Client: Which surface of the target does the binder cover? The target is PurS, an archaeal subunit of phosphoribosylformylglycinamidine synthase, and the binder is an 88-residue minibinder.

Target sequence: MARASNGKFLVQVIIENKPYINDPEGETIHRDLVVKGGYSDVKAVRSAKMLKMTVNAGSEKEAEKTVQKLCEELRIFNPVVSNCTIKAQKAD

Starting binder sequence: SVEFLIEGAENPIEQLQRVIDHYDEKLQEAVDEGDKDKFAYYLNESQSAFIEAQAIVIEEGGEEEIEEAKELIDEAEERQGALLERLQ

A model of the two together, with the target as the first chain:
Amino acid sequence: MARASNGKFLVQVIIENKPYINDPEGETIHRDLVVKGGYSDVKAVRSAKMLKMTVNAGSEKEAEKTVQKLCEELRIFNPVVSNCTIKAQKAD
Amino acid sequence: SVEFLIEGAENPIEQLQRVIDHYDEKLQEAVDEGDKDKFAYYLNESQSAFIEAQAIVIEEGGEEEIEEAKELIDEAEERQGALLERLQ
């Protein structure tokens, strides 16, 4: 059955290592730039990768399900050591 | 880029295996040294390299090679988790 595929959505996929894994880039930014720059109230910095996927879909929920499924099937991140967070919005 | 790791490999599965072996070695070195920053560096590098090697398998291989690649990567990622536990 054909369904209306009349929306375009930006799906953000944020991939970050689990908290107990060191993050040298985040530590360098925190220690050497942020704290030394006078922002000692910032207590930690962690880095993450963001993938931006443009998805044709009938709804935000449909776009999220498509991306969730591909993330599970295609090994675009390592689930043993990383977490993946997915958020869809209407495309600009 | 994984180009230097796969030079001379005869097929995409061999290329993937060489990439896996390289990062197994580097992560083991980090564990042996107790070097958590080195471990994180090579862990992150391996994720990009596995994506690149898997893409070659998908482009050049058949359905059987694609499934084999997934299994090899799953096993490598489980070994990475085990190494991480030793480092902790």

Consultant: It covers a patch made mostly of loops, one spanning the target's Tyr20 to Asn22 and another Arg75 to Val81, with Pro24 and the strand residues Asn17 and Ser82 alongside. The binder meets it with helices 2 and 3. All structures here are models, and each verdict comes from a computed assessment of the interface, not from a measured affinity. Every mutant is compared with the template, the best design up to that point.

Client: What does Q47D do? The binder's Gln47, on helix 2, rests against the target's Asn78.

Consultant: It is predicted to impair binding, and the mutant cannot be placed reliably on the target. Aspartate is shorter and charged, so it may fall short of Asn78 while being costly to bury.

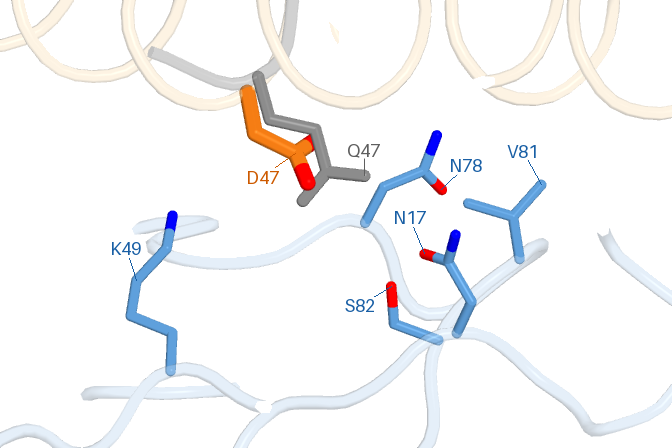
Q47D near the target's Asn17, Asn78 and Ser82, with the old side chain gray, the new one orange and target residues blue. Here and below, any dashes link polar atoms that lie close in one sampled model; some don't hold up in repeat predictions, and the text doesn't count them.

Client: And E77L? Glu77, on helix 3, forms a salt bridge with the target's Arg75 and lies against its Asn78.

Consultant: Predicted affinity decreases. No dependable binding mode emerges, so any explanation is tentative, but leucine's shape may fit poorly against this loop.

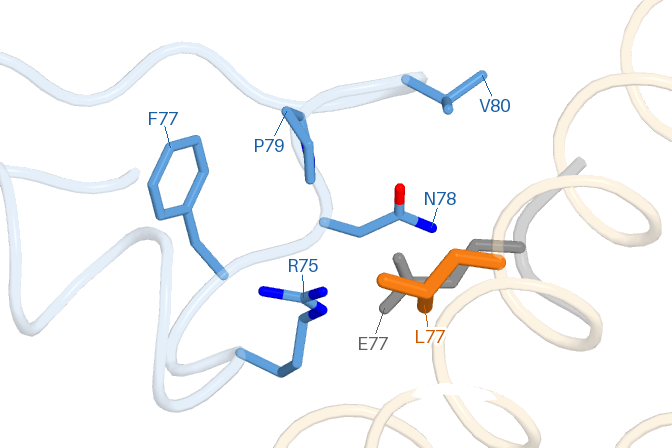
E77L beside the target's Arg75, Asn78 and Val80.

Client: Gln88, at the binder's C-terminus, only grazes the target's Tyr20. What about Q88M?

Consultant: That is predicted to be neutral. Methionine does settle against Tyr20, but a contact from a presumably mobile chain end may be worth little. The template keeps glutamine.

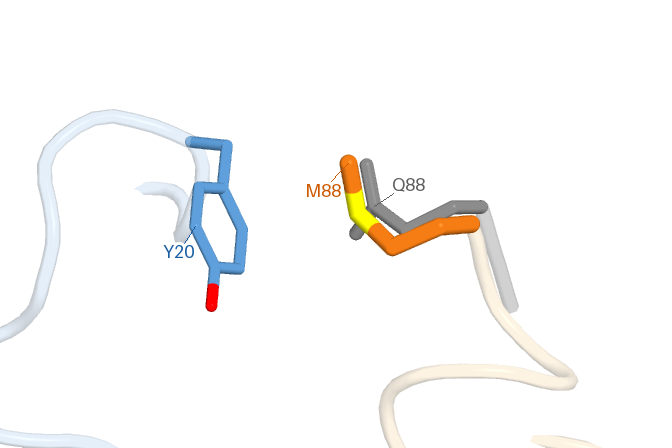
Q88M next to the target's Tyr20.

Client: N44F replaces a helix 2 asparagine that hydrogen-bonds to the target's Asn17. How does it fare?

Consultant: It is computed to be unfavorable, leaving the binder's placement uncertain. The phenyl ring cannot make that hydrogen bond and may be too bulky beside the target's strand.

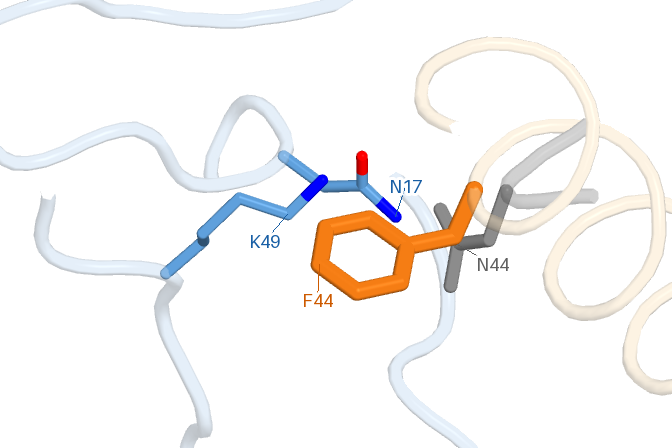
N44F with the target's Asn17 and Lys49.

Client: Asp37, on helix 2, hydrogen-bonds to the target's Asn22 and touches Pro24, near the similarly charged Glu27. What happens with D37G?

Consultant: Predicted binding is sharply reduced, and no convincing complex forms. Glycine removes any repulsion from Glu27, but probably at the greater cost of the side-chain contacts and some helix stability.

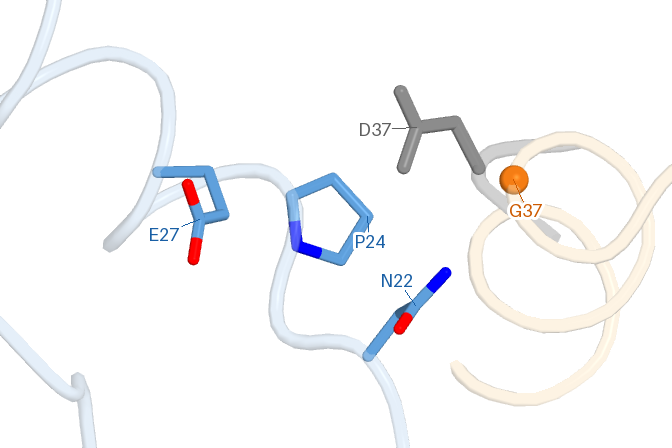
D37G facing the target's Asn22, Pro24 and Glu27.

Client: How about L43W? Leu43, on helix 2, nestles against the target's Ile21 and Val81.

Consultant: It is predicted to be strongly deleterious. The model finds no trustworthy arrangement, plausibly because the indole is too large for the space between those aliphatic side chains.

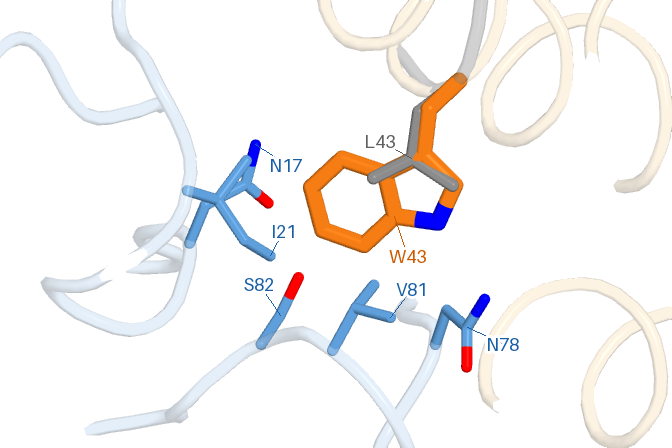
L43W laid onto the earlier design's pose, among the target's Ile21, Asn78 and Val81.

Client: What does E77V do to the glutamate's contacts with the target's Arg75 and Asn78?

Consultant: Predicted binding is unchanged, so the template stays. Valine lies against the target's Asn78 and Val80. The binder's Lys70 now touches Arg75 despite their like charges, and its Asn44 loses the hydrogen bond to Asn17. The salt bridge thus seems dispensable, and compact valine may fit where leucine does not.

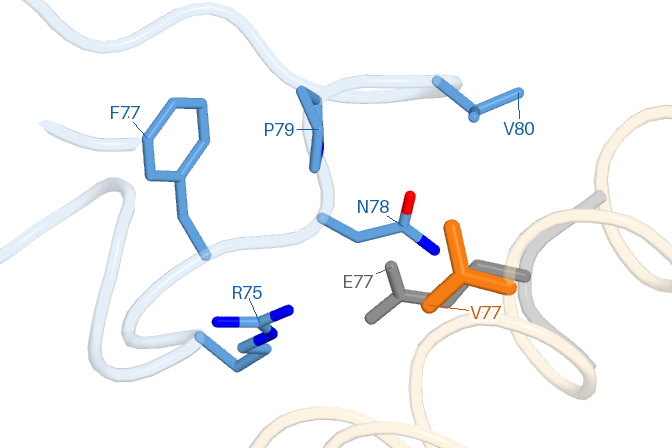
E77V alongside the target's Arg75, Asn78 and Val80.

Client: Leu84, on helix 3, leans on the target's Tyr20 and Ile21. What is the verdict on L84E?

Consultant: The mutation is predicted to impair binding, with no well-defined pose. A carboxylate is probably a poor neighbor for that largely nonpolar surface.

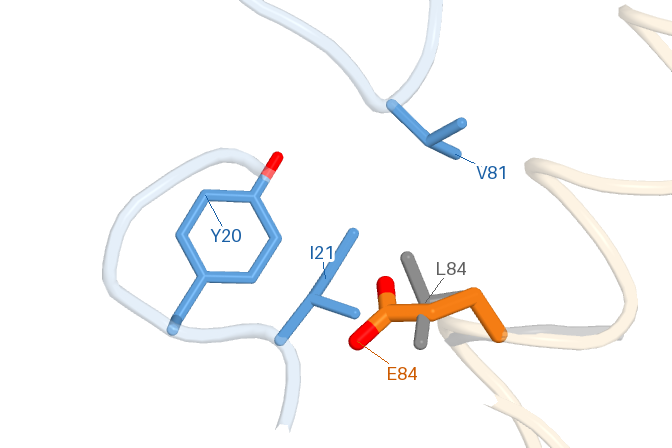
L84E near the target's Tyr20, Ile21 and Val81.

Client: And L43F, where leucine meets the target's Ile21 and Val81?

Consultant: Predicted affinity decreases steeply, and the complex is again poorly defined. Phenylalanine is hydrophobic too, so the trouble is likely the size and flatness of its ring.

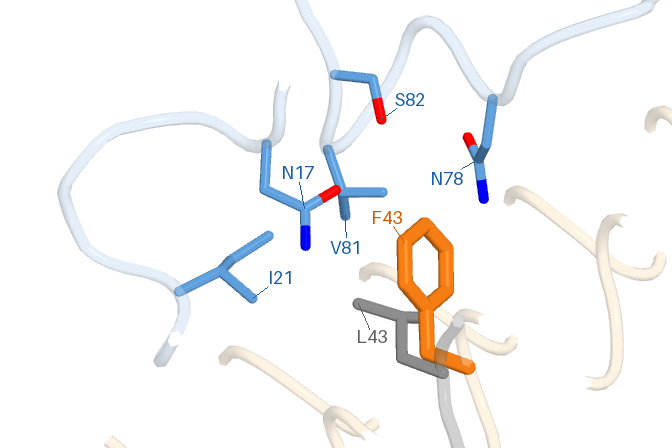
L43F amid the target's Ile21, Asn78 and Val81.

Client: What about L84R, at the leucine touching the target's Tyr20 and Ile21?

Consultant: It is computed to be highly unfavorable, without a credible docking geometry. Both charges fare poorly here, and arginine's length may add crowding.

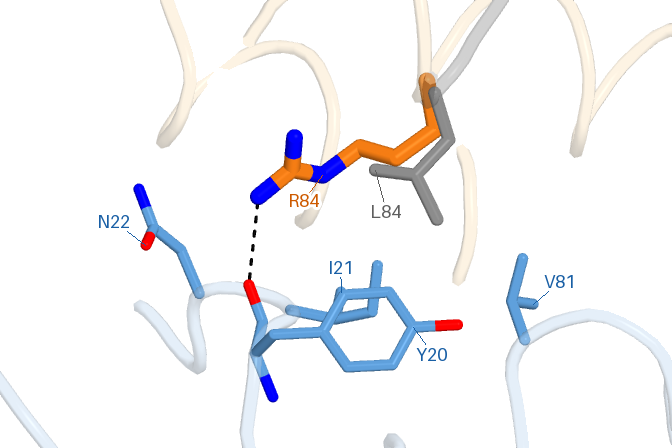
L84R by the target's Tyr20, Ile21 and Asn22.

Client: Lys70, on helix 3, just brushes the target's Glu73. What does K70G do?

Consultant: It is predicted to be beneficial and becomes the template. The backbone at Gly70 hydrogen-bonds to the target's Arg75, while the binder's Glu77 loses its salt bridge to that residue. Removing a long, positive side chain probably lets the arginine approach the helix.

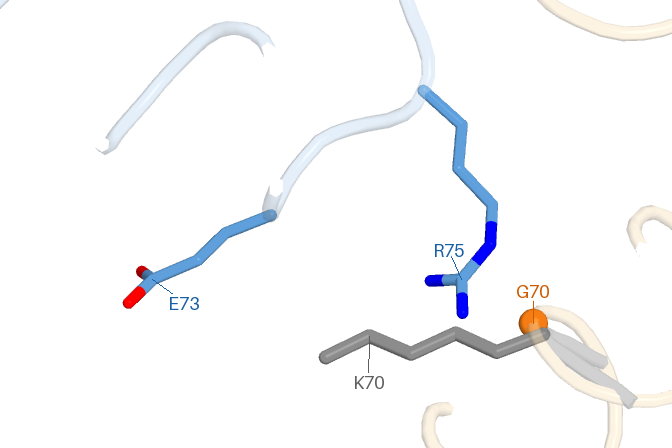
K70G with the target's Glu73 and Arg75.

Client: In this template, Glu77 still rests on the target's Asn78. How does E77N compare?

Consultant: Predicted binding is improved, and the mutation joins K70G in the template. Asn77 both touches and hydrogen-bonds to the target's Asn78, although the binder's Gln47 no longer lies against that residue. A short, neutral amide seems a better partner for it than a glutamate without its salt bridge.

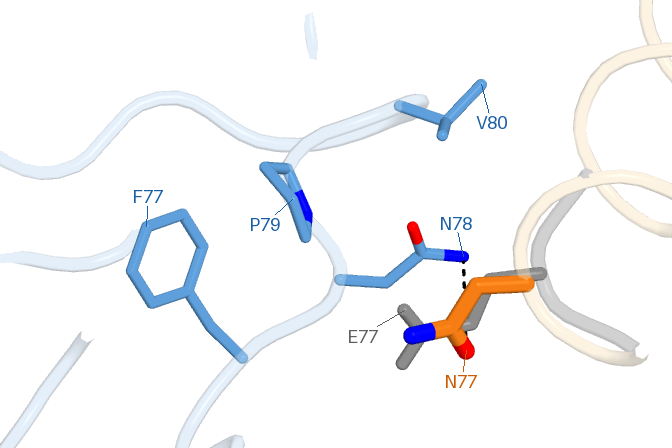
E77N against the target's Phe77, Asn78 and Val80.

Client: Leu43 still contacts the target's Ile21 and Val81. What happens with L43Y?

Consultant: Predicted binding is greatly reduced. Tyrosine touches the target's Asn17, Asn78 and Val81 and hydrogen-bonds to Ser82, but leaves Ile21. The binder's Gln47 and Asn77 gain backbone-mediated hydrogen bonds with Asn78, yet Gln47 loses the bond it has to Ser82 in the template, and Gly70 loses its bond to Arg75. The binder's Asp37 also nears the target's Glu27. The ring appears to shift the whole interface, consistent with aromatics fitting badly here.

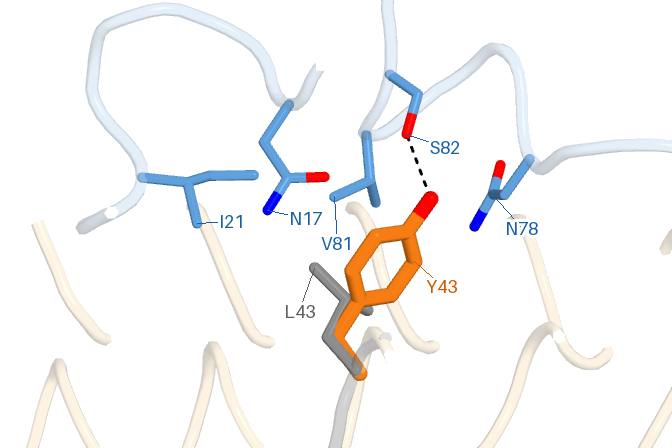
L43Y surrounded by the target's Asn17, Ile21, Asn78, Val81 and Ser82.

Client: Gln80, on helix 3, hydrogen-bonds to the target's Asn78. What about Q80R?

Consultant: That is computed to be unfavorable. Arginine only skims the target's Asn78 and Val81, and the binder's Asp37 ends up near the negative Glu27. Losing a well-placed amide hydrogen bond is the likely cost.

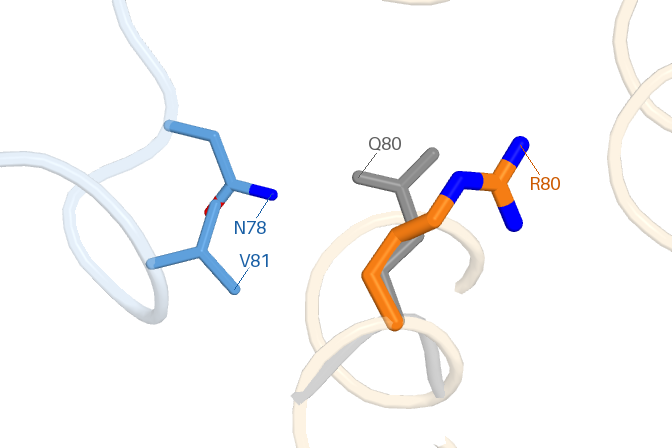
Q80R close to the target's Asn78 and Val81.

Client: And D37S, given that Asp37 hydrogen-bonds to the target's Asn22 and touches Pro24?

Consultant: Predicted affinity decreases. Serine makes only glancing contact with the target's Asn22, Pro24 and Glu27. Taken with the glycine mutant, this suggests the position needs enough reach to bond with Asn22.

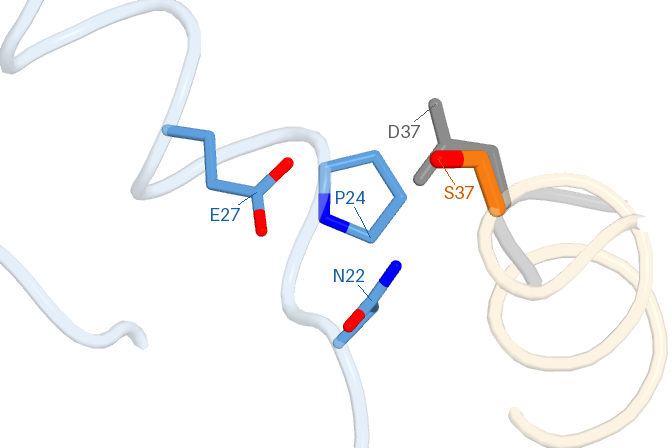
D37S opposite the target's Asn22, Pro24 and Glu27.

Client: How does L84A fare, at the leucine lying on the target's Tyr20 and Ile21?

Consultant: It is predicted to improve binding and is carried into the template. Alanine only lightly touches the target's Tyr20, Ile21 and Val81, while the binder's Asn77 gains a backbone hydrogen bond to Asn78. A small, uncharged, helix-friendly residue may let helix 3 seat better, which long, charged side chains would not.

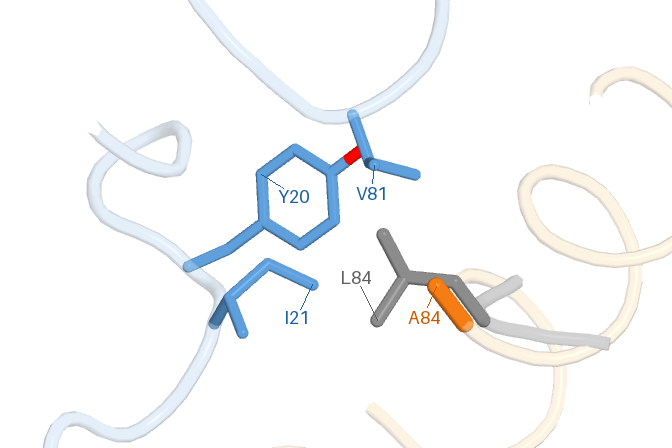
L84A beside the target's Tyr20, Ile21 and Val81.

Client: The binder's Glu78, on helix 3, has only a fleeting contact with the target's Val80. What does E78K do?

Consultant: The charge reversal is predicted to be neutral and is not kept. Lysine makes no persistent contact with the target, so this position probably faces mostly solvent.

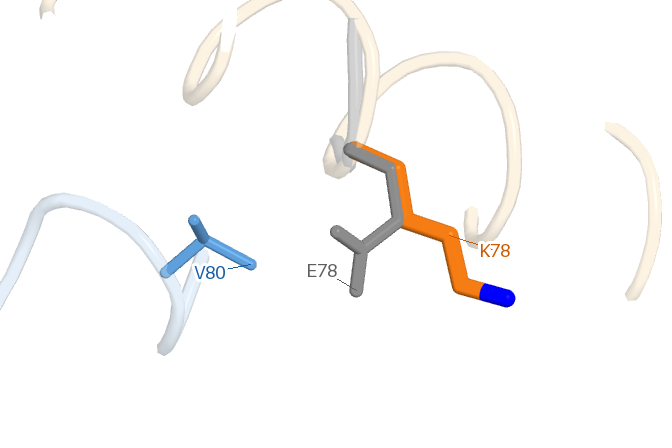
E78K near the target's Val80.

Client: Asp74, on helix 3, forms a salt bridge with the target's Arg75. What about D74E?

Consultant: It is predicted to be deleterious. The salt bridge survives, but the binder's Ile51 loses contact with the target's Ile76. The extra methylene may hold the partners slightly farther apart.

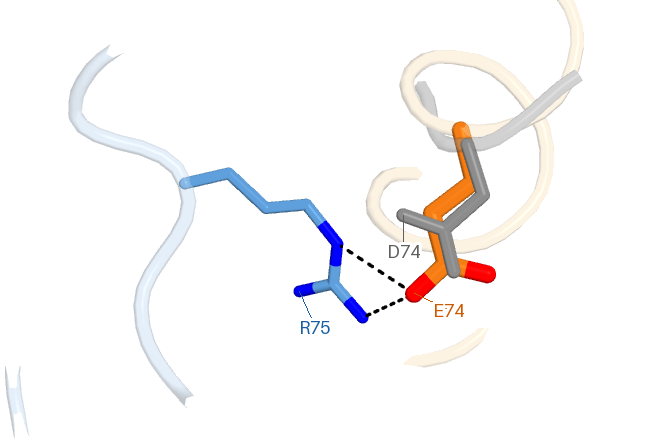
D74E with the target's Arg75.

Client: Which design is best overall?

Consultant: The one carrying K70G/E77N/L84A. Its predicted binding is greatly improved over the start, and its interface is modelled with confidence.

Final binder sequence: SVEFLIEGAENPIEQLQRVIDHYDEKLQEAVDEGDKDKFAYYLNESQSAFIEAQAIVIEEGGEEEIEEAGELIDEANERQGALAERLQ

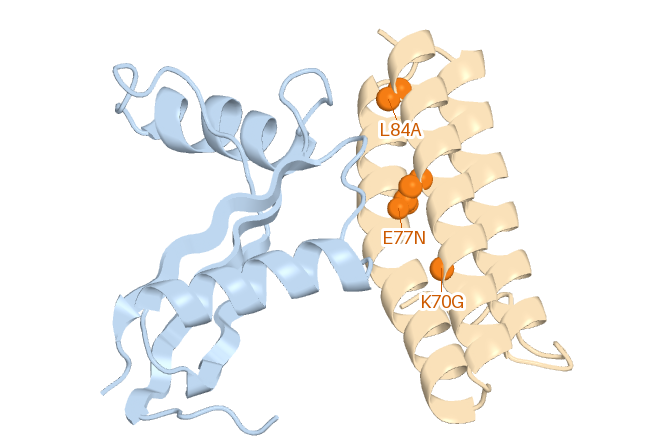
The whole final complex, with the target pale blue, the binder pale orange and side chains that differ from the start as orange spheres.

Client: So what does this target want from a binder?

Consultant: On helix 2, the predictions favor leucine at 43 against the target's Ile21 and Val81, flanked by polar side chains of suitable reach: Asp37 for the target's Asn22, Asn44 for Asn17 and Gln47 for Ser82. The binder's Lys36 and Ala40 also cover the Asn22 region and Ile51 meets Ile76, though none of these is varied.

On helix 3, they favor making room for the target's Arg75, with Gly70 offering its backbone, Ile73 a nonpolar surface and Asp74 a short salt bridge. The target's Asn78 is best served by neutral amides, the binder's Asn77 and Gln80, and position 84 by a small, uncharged residue. The changes tried at binder positions 78 and 88 make little difference.

The predictions argue against aromatic rings at 43, phenylalanine at 44, shortening 37, aspartate at 47, lengthening 74, leucine at 77, arginine at 80 and either charge at 84.